# Substitutions in a nanobody directed at MmiHf6_16400

Target, the UPF0235 protein MmiHf6_16400 from Methanosarcinales: MPFEDALREKDGAVFIDLEVTPGSKVIQVPSGYNEWRKRIEIKITQAAQKGKANEQIIDEMSALFGISSSRISIENGMTSSKKTVKIEGINVSEIQKILEAKL

Starting nanobody (VHH): EVQLLESGGGEVQPGGSLRLSCAASGFTIDERYISWYRQAPGKQREWVSYIRISTNINYAESVKGRFTISRDNAKNTLYLQMSSLRAEDTAVYYCAKLEGGGNIDLDDTAGAVWGQGTLVTVKP

Backbone model:
Amino acid sequence: MPFEDALREKDGAVFIDLEVTPGSKVIQVPSGYNEWRKRIEIKITQAAQKGKANEQIIDEMSALFGISSSRISIENGMTSSKKTVKIEGINVSEIQKILEAKL
Amino acid sequence: EVQLLESGGGEVQPGGSLRLSCAASGFTIDERYISWYRQAPGKQREWVSYIRISTNINYAESVKGRFTISRDNAKNTLYLQMSSLRAEDTAVYYCAKLEGGGNIDLDDTAGAVWGQGTLVTVKP
Repeated sequence: MPFEDALREKDGAVFIDLEVTPGSKVIQVPSGYNEWRKRIEIKITQAAQKGKANEQIIDEMSALFGISSSRISIENGMTSSKKTVKIEGINVSEIQKILEAKL
Repeated sequence: EVQLLESGGGEVQPGGSLRLSCAASGFTIDERYISWYRQAPGKQREWVSYIRISTNINYAESVKGRFTISRDNAKNTLYLQMSSLRAEDTAVYYCAKLEGGGNIDLDDTAGAVWGQGTLVTVKP
């Protein structure tokens, strides 16, 4: 479906394009899909500074997909609300099932 | 069975300190967002602080700089160190295991598991 445009599989890893809202009163992972930007939306509580938001994102992706945080990294957008995460050890169809259940 | 048991409440003078404890059983305290909430008489329960991991801790604005949340994973216990206490901090303090299925609202605690609470009274 539309959110699949935020996902790419390459060399045994899945890349997910995110639109991040930091400093929220809610943690919603995922919180929606931005069809205009082709990004999965997430809301997190940590501020967008000193890597705290990035560390929370990795922890939330780890919990959502059941993948060790050591297999998850921010590949793009370290200082931007538009981020790309790389996840190893899971295929795109497994990620799609999990996201479809939550979106 | 998930259970949470708060202790450490009592009476203090303004400017005083207390340390609250929350002993957890039925789950490992580092698996979830675990939080302190408080409820003053006649008021709605409000969020105070959560801890997930050492780099993911947060506080309500009203307690920042005065309260410190921590945990001891070996004892499966959550702590709240309170200092510079004020009369408005008088409340029953609760620890809560927040449901983490990708949707946590700090202001809407439907689905959370709660302890019995411990009373903190700061004399006027």

The site comprises a target strand from Val26 to Gln28, flanked by Lys25 and Val29, a loop bearing Thr45 and Gln46, and an acidic helical surface presenting Glu55, Gln56, Asp59, Glu60 and Ala63. The binder's CDR3 pairs with the strand through its backbone, CDR2 meets the loop and helix, and Tyr33 of CDR1 spans strand and helix. Residues are numbered sequentially along each chain, without an antibody numbering scheme.

All structures and binding outcomes here are computed predictions, with no measurements behind them. Each step is compared with the template, the best design up to that point.

## CDR2 at the helix, CDR3 at the strand

The first step puts tyrosine in place of Arg32, serine in place of Ile53 and asparagine in place of Asp108. Ile53, in CDR2, rests against target Asp59, while Arg32 (CDR1) and Asp108 (CDR3) have no consistent partner. Where these substitutions are made, predicted affinity climbs, and all three enter the template. Ser53 hydrogen-bonds to Asp59, although binder Arg52 loses its salt bridge to that residue and binder Thr55 its hydrogen bond to target Glu55. Tyr32 and Asn108 still lack partners. A hydroxyl plausibly suits a carboxylate better than a hydrocarbon does, but no single substitution can be credited.

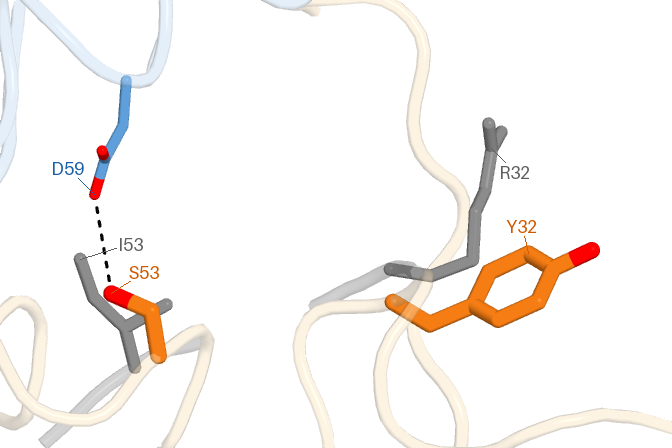
Serine in place of Ile53 and tyrosine in place of Arg32, with old side chains gray, new ones orange and target Asp59 blue. The close-ups each come from a single predicted structure, whose polar contacts are dashed; some don't hold up in repeat predictions, and the text doesn't count them.

Next comes isoleucine in place of Gly102, a CDR3 residue whose backbone hydrogen-bonds to that of target Val29. If this is engineered into the binder, the target is expected to find it a looser partner. Ile102 loses the backbone bond and only grazes the target's Lys102, and binder Asn103 no longer pairs with target Ile27. Glycine's flexibility probably helps the loop align with the strand.

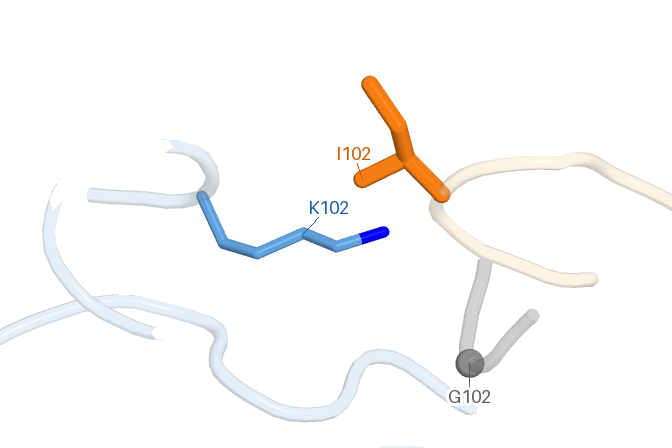
Isoleucine in place of Gly102 near target Lys102, with the old binder overlaid on the new pose.

## Around the target's Thr45–Gln46 loop

A combined step places glycine at Asn56, isoleucine at Asn103 and tryptophan at Asp105. In CDR2, Asn56 hydrogen-bonds to target Gln46 and lies against target Gln56. In CDR3, Asn103 pairs with the backbone of target Ile27, and Asp105 rests on target Val26. The prediction flags a large drop in affinity. No reliable bound arrangement emerges, so the loss cannot be traced to a particular contact or substitution.

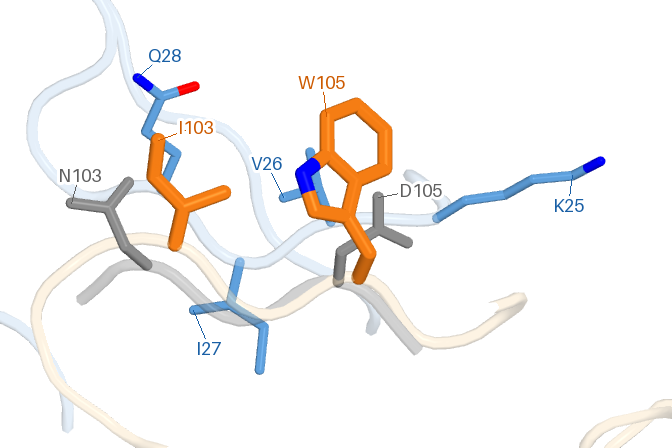
Isoleucine in place of Asn103 and tryptophan in place of Asp105, with target Lys25 through Gln28.

Serine in place of Asn56 alters only the side chain that meets target Gln46 and Gln56. In this model, the substitution appears to leave the binder far worse at binding the target. Its position on the target becomes uncertain. Serine is polar but shorter, so the reach and bonding pattern of the amide probably matter. Losing Asn56 may also have contributed to the preceding result.

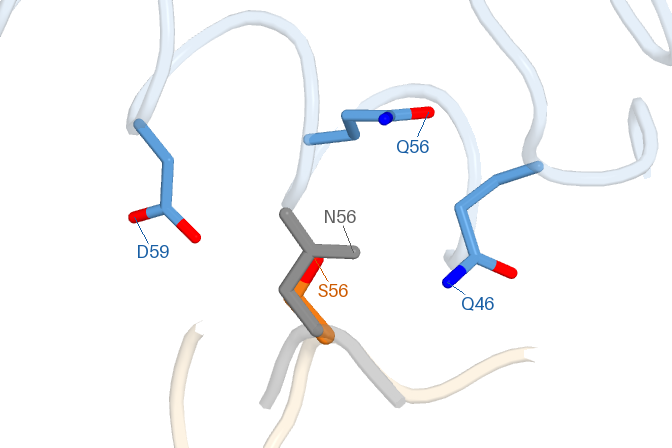
Serine in place of Asn56, with target Gln46, Gln56 and Asp59.

The following step combines leucine in place of Tyr33, glycine in place of Asn56 and valine in place of Asn58. Tyr33 lies against target Ile27 and hydrogen-bonds to target Gln56 and Glu60. Both CDR2 asparagines contact target Gln46, and Asn58 also bonds to the backbone of target Thr45. When this set is applied, modelled binding weakens greatly. The complex is too uncertain to read contacts from. Each substitution removes a hydrogen-bonding side chain, a likely cost, but their effects cannot be separated.

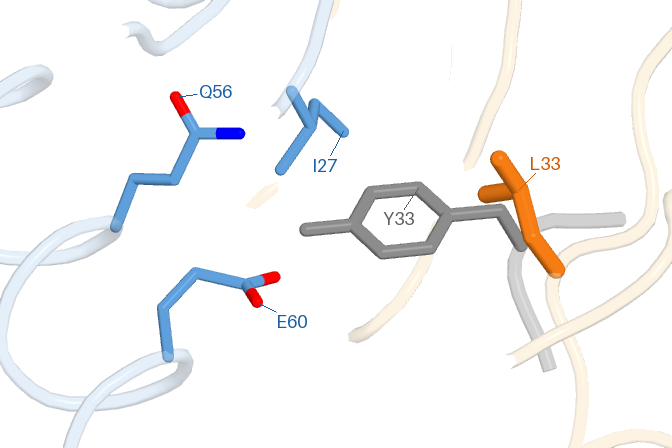
Leucine in place of Tyr33, overlaid on the earlier design's pose, with target Ile27, Gln56 and Glu60.

Tyrosine in place of Leu106 changes a CDR3 residue that pairs with the backbone of target Lys25 and leans on target Thr45. With this substitution, predicted affinity falls steeply. The model gives no dependable placement for the binder. The larger, more rigid ring may not fit the space that leucine occupies between strand and loop.

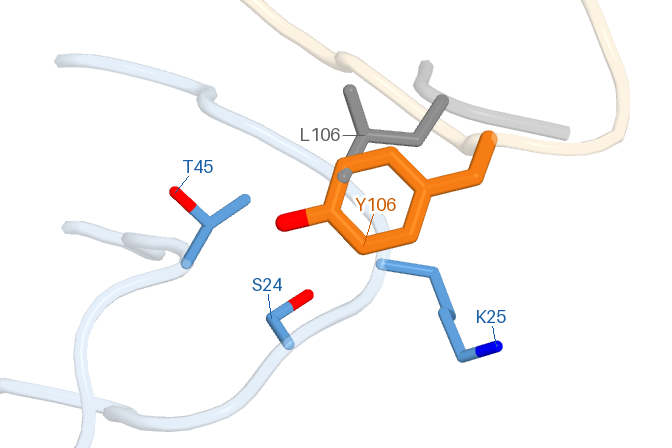
Tyrosine in place of Leu106, overlaid on the earlier design's pose, with target Ser24, Lys25 and Thr45.

## The acidic helix and the neighboring strand

Aspartate in place of Ser53 exchanges the hydroxyl that bonds to target Asp59 for a carboxylate. If the binder carries this substitution, it is predicted to be a looser partner. Asp53 sits close to Asp59, and repulsion between like charges is the likely cause. New packing between binder Leu106 and target Lys25 does not compensate, and the template keeps serine.

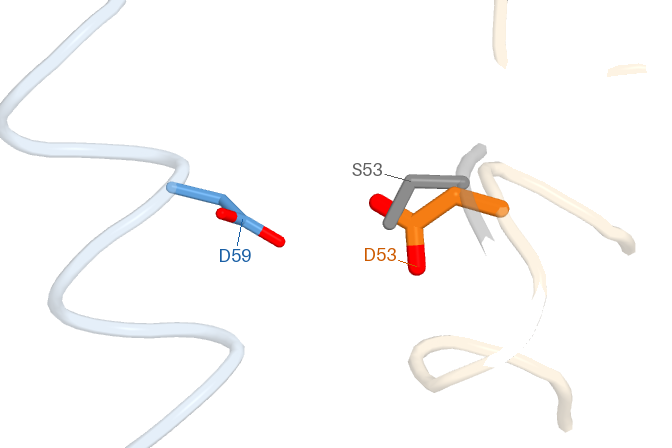
Aspartate in place of Ser53, with target Asp59.

In CDR3, the next step puts lysine in place of Asn103, whose backbone hydrogen-bonds to that of target Ile27. Computed affinity registers a rise, and Lys103 joins the template. The lysine lies along target Val26 and Gln28, while the hydrogen bonds from binder Ser53 to target Asp59 and from binder Gly102 to target Val29 disappear. Its hydrocarbon stem may cover the strand better than asparagine does, though these mixed changes explain the gain only partly.

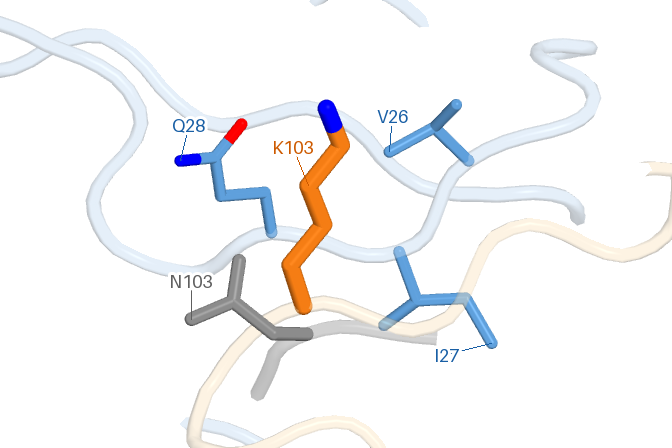
Lysine in place of Asn103, with target Val26, Ile27 and Gln28.

Lysine in place of Gly100 adds a side chain at a CDR3 position with no lasting target contact. In this model, it appears to leave the binder better at binding the target, and it is carried forward. Lys100 itself only brushes target Ala63. Elsewhere, binder Ser53 and Gly102 recover their bonds to target Asp59 and Val29, and binder Asn56 gains one to Asp59. The benefit may be indirect, through a less mobile loop or longer-range attraction to the acidic helix.

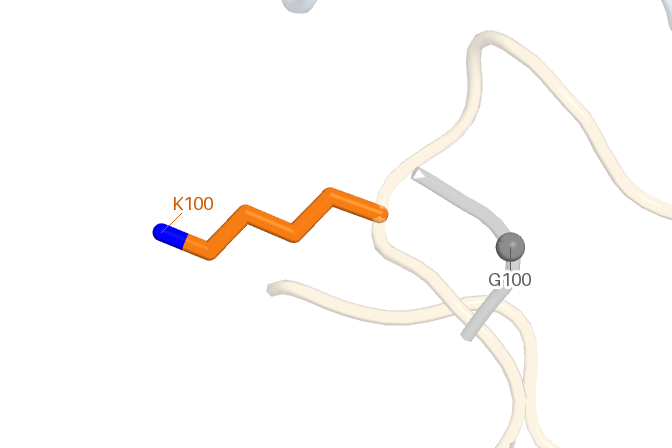
Lysine in place of Gly100, with the old binder overlaid on the new pose.

## Contacts around target Val26 and Ile27

Methionine in place of Asp105 changes the CDR3 side chain resting on target Val26. When it is applied, binding is expected to weaken sharply. Met105 still rests on Val26, so the contacts do not explain the loss. One possibility is that aspartate's negative charge is useful near target Lys25.

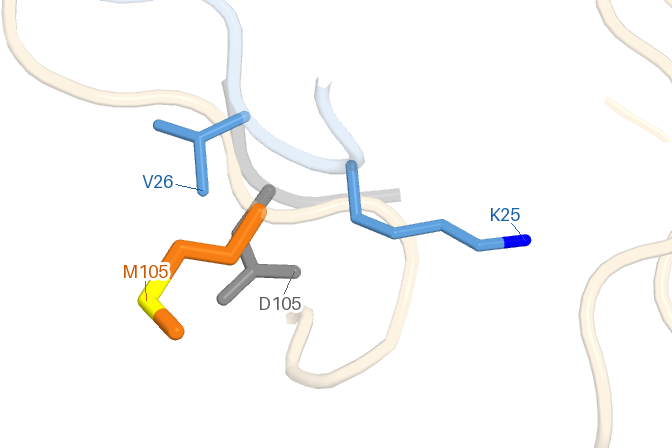
Methionine in place of Asp105, with target Lys25 and Val26.

The adjacent position receives methionine in place of Ile104, which both pairs with the backbone of target Ile27 and packs against that residue. Where this substitution is made, predicted affinity slips. Met104 retains both kinds of contact. Any cause is therefore subtle: isoleucine's branched side chain may favor strand geometry or fit more snugly than flexible methionine.

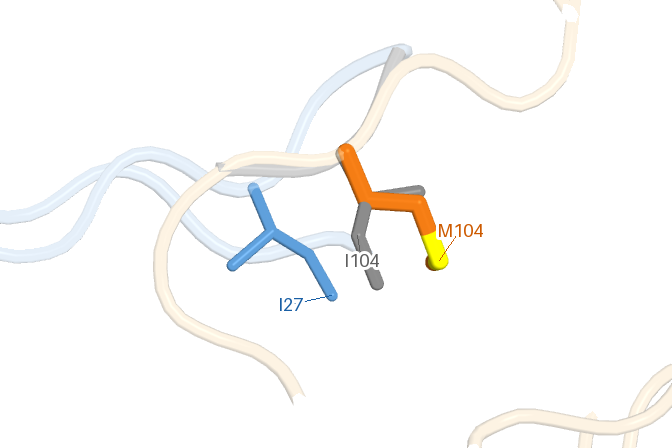
Methionine in place of Ile104, with target Ile27.

Tryptophan in place of Tyr33 enlarges the CDR1 ring, which in this template lies against target Ile27 and Glu60 and hydrogen-bonds to target Gln56 and Glu60. If it is built into the binder, the target is predicted to find a much looser partner. No well-defined complex results. The indole is bulkier and lacks tyrosine's hydroxyl, which suggests that aromatic character alone is insufficient here.

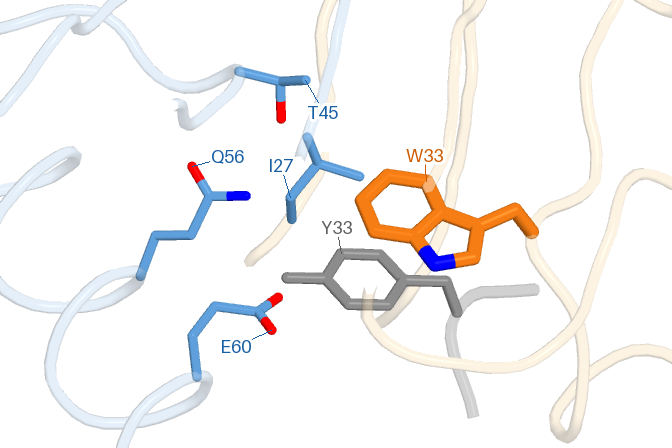
Tryptophan in place of Tyr33, with target Ile27, Thr45, Gln56 and Glu60.

Another step brings together asparagine in place of Tyr33, histidine in place of Tyr50 and threonine in place of Ser53. Tyr33 bridges the strand and helix, Tyr50 in CDR2 hydrogen-bonds to target Thr45, Gln46 and Gln56, and Ser53 bonds to target Asp59. The prediction marks affinity as far lower. The binder cannot be placed with confidence. Shorter side chains may fail to reach the tyrosines' partners, but this step isolates none of the substitutions.

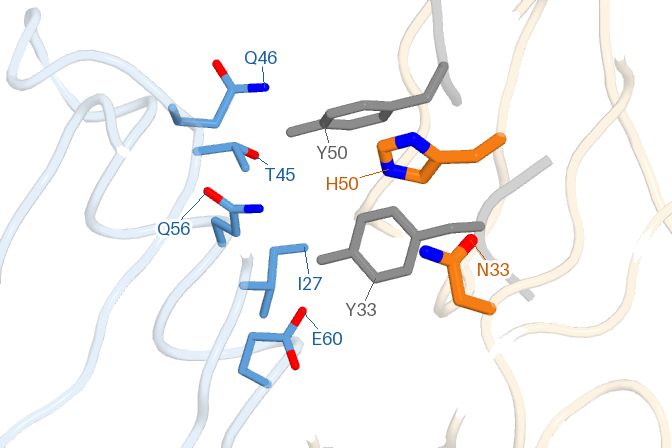
Asparagine in place of Tyr33 and histidine in place of Tyr50, with target Ile27, Thr45, Gln46, Gln56 and Glu60.

## Side chains along CDR3

Leucine in place of Lys103 removes the charge from a residue that, in the current template, only skims target Ile27. In this model, the binder appears no better or worse at binding the target, and lysine stays. Leu103 lies against target Gln28. The tie suggests that positive charge is dispensable here, and it fits the idea that hydrocarbon surface is what lysine supplies.

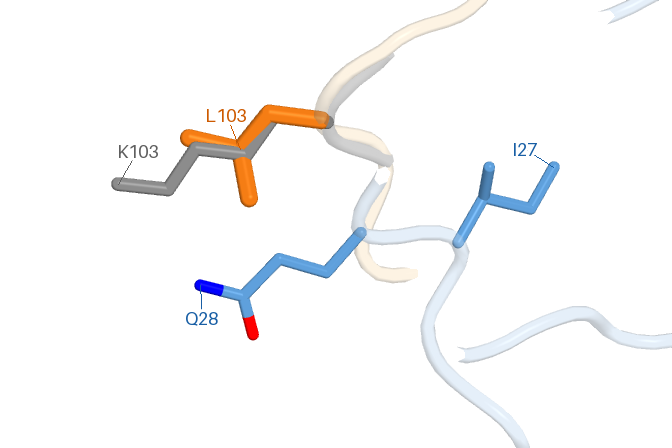
Leucine in place of Lys103, with target Ile27 and Gln28.

Phenylalanine in place of Ile104 introduces a ring at the residue that pairs with and presses against target Ile27. When this substitution is applied, the modelled association weakens. Both the backbone bond and the packing persist, as they do with methionine, so the contacts again show no cause. Together, the two variants suggest a preference for isoleucine's compact, β-branched shape over hydrophobicity in general.

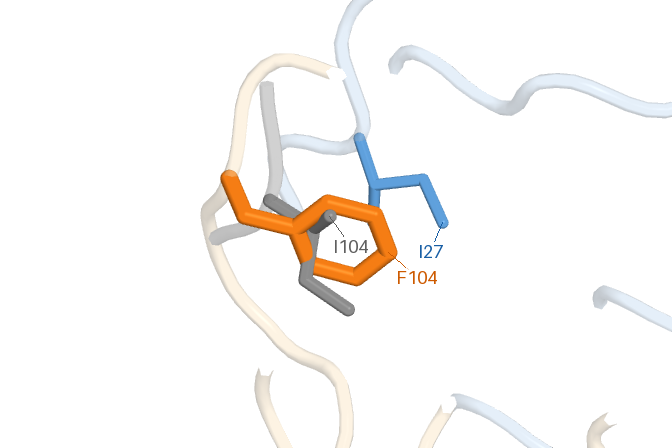
Phenylalanine in place of Ile104, with target Ile27.

Glutamine in place of Asp105 puts a neutral polar side chain where aspartate touches target Val26. With this substitution, computed affinity declines. Gln105 keeps the Val26 contact, which leaves the decline unexplained. The loss is smaller than with methionine, suggesting that polarity helps and that aspartate's charge or shorter length helps further.

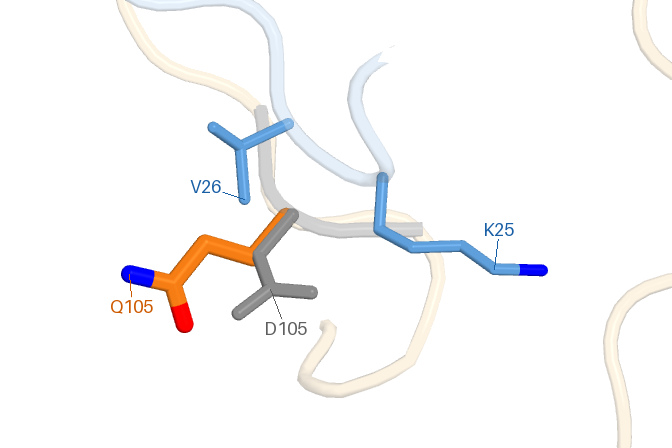
Glutamine in place of Asp105, with target Lys25 and Val26.

Proline in place of Lys100 changes the residue in light contact with target Ala63. If proline is introduced, the target is expected to find the binder a looser partner. Pro100 settles against Ala63, the backbone of binder Gly101 bonds to target Glu60 and Lys102, and binder Lys103 meets target Val26. However, binder Gly102 loses its backbone bonds to target Val29 and Glu60. Proline probably reshapes the loop, and the new contacts seem not to repay the lost pairing or the lost charge.

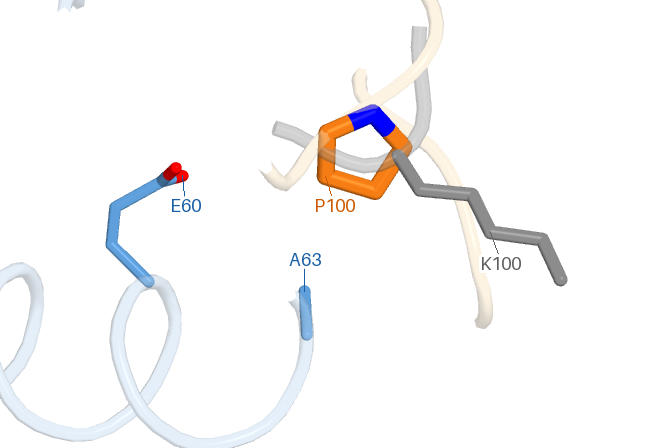
Proline in place of Lys100, with target Glu60 and Ala63.

Lysine in place of Leu106 brings a charge to the residue paired with the backbone of target Lys25. The prediction flags a steep fall in affinity. It yields no trustworthy bound structure. Repulsion from Lys25 is possible, but since tyrosine also fares badly, the broader inference is that this position suits a moderately sized aliphatic side chain.

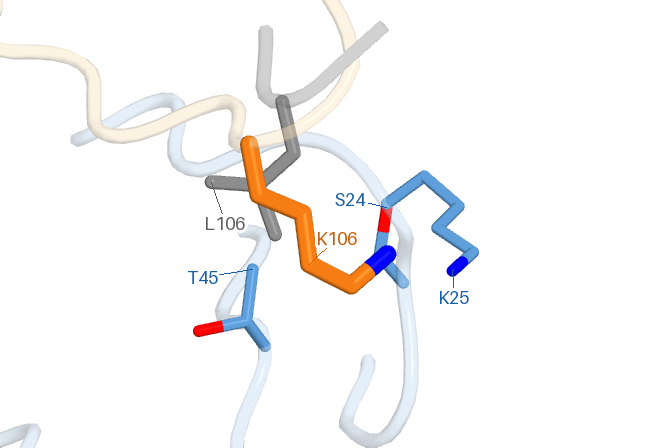
Lysine in place of Leu106, overlaid on the earlier design's pose, with target Ser24, Lys25 and Thr45.

## The whole interface

The best design carries Tyr32, Ser53, Lys100, Lys103 and Asn108. It is predicted to bind far better than the starting nanobody, and its interface is modelled with confidence.

Its sequence: EVQLLESGGGEVQPGGSLRLSCAASGFTIDEYYISWYRQAPGKQREWVSYIRSSTNINYAESVKGRFTISRDNAKNTLYLQMSSLRAEDTAVYYCAKLEKGGKIDLDNTAGAVWGQGTLVTVKP

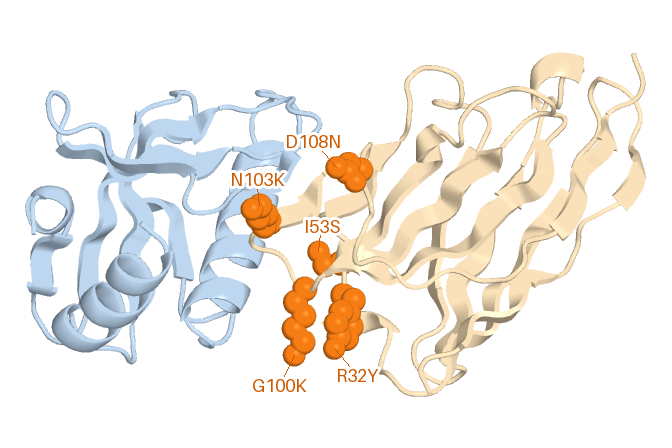
The final complex, with the target pale blue, the binder pale orange and side chains that differ from the start shown as orange spheres.

Along the target strand, the predictions favor a CDR3 whose backbone pairs through Gly102, Ile104 and Leu106 with target Val29, Ile27 and Lys25. They prefer glycine at binder position 102, a β-branched hydrophobic residue at 104, a short acidic residue at 105 and leucine at 106. Position 103 accepts lysine or leucine, and lysine at 100 outperforms both glycine and proline despite making little direct contact.

At the target loop and helix, the predictions favor hydrogen-bonding side chains of suitable reach. Single substitutions support the binder's phenolic Tyr33, the amide of Asn56, and serine over aspartate at 53. Tyr50 and Asn58 also bond to the target loop, but they are changed only in combinations. The predictions argue against a negative charge beside target Asp59, larger rings at binder positions 33, 104 and 106, a neutral replacement for Asp105, and lysine at 106.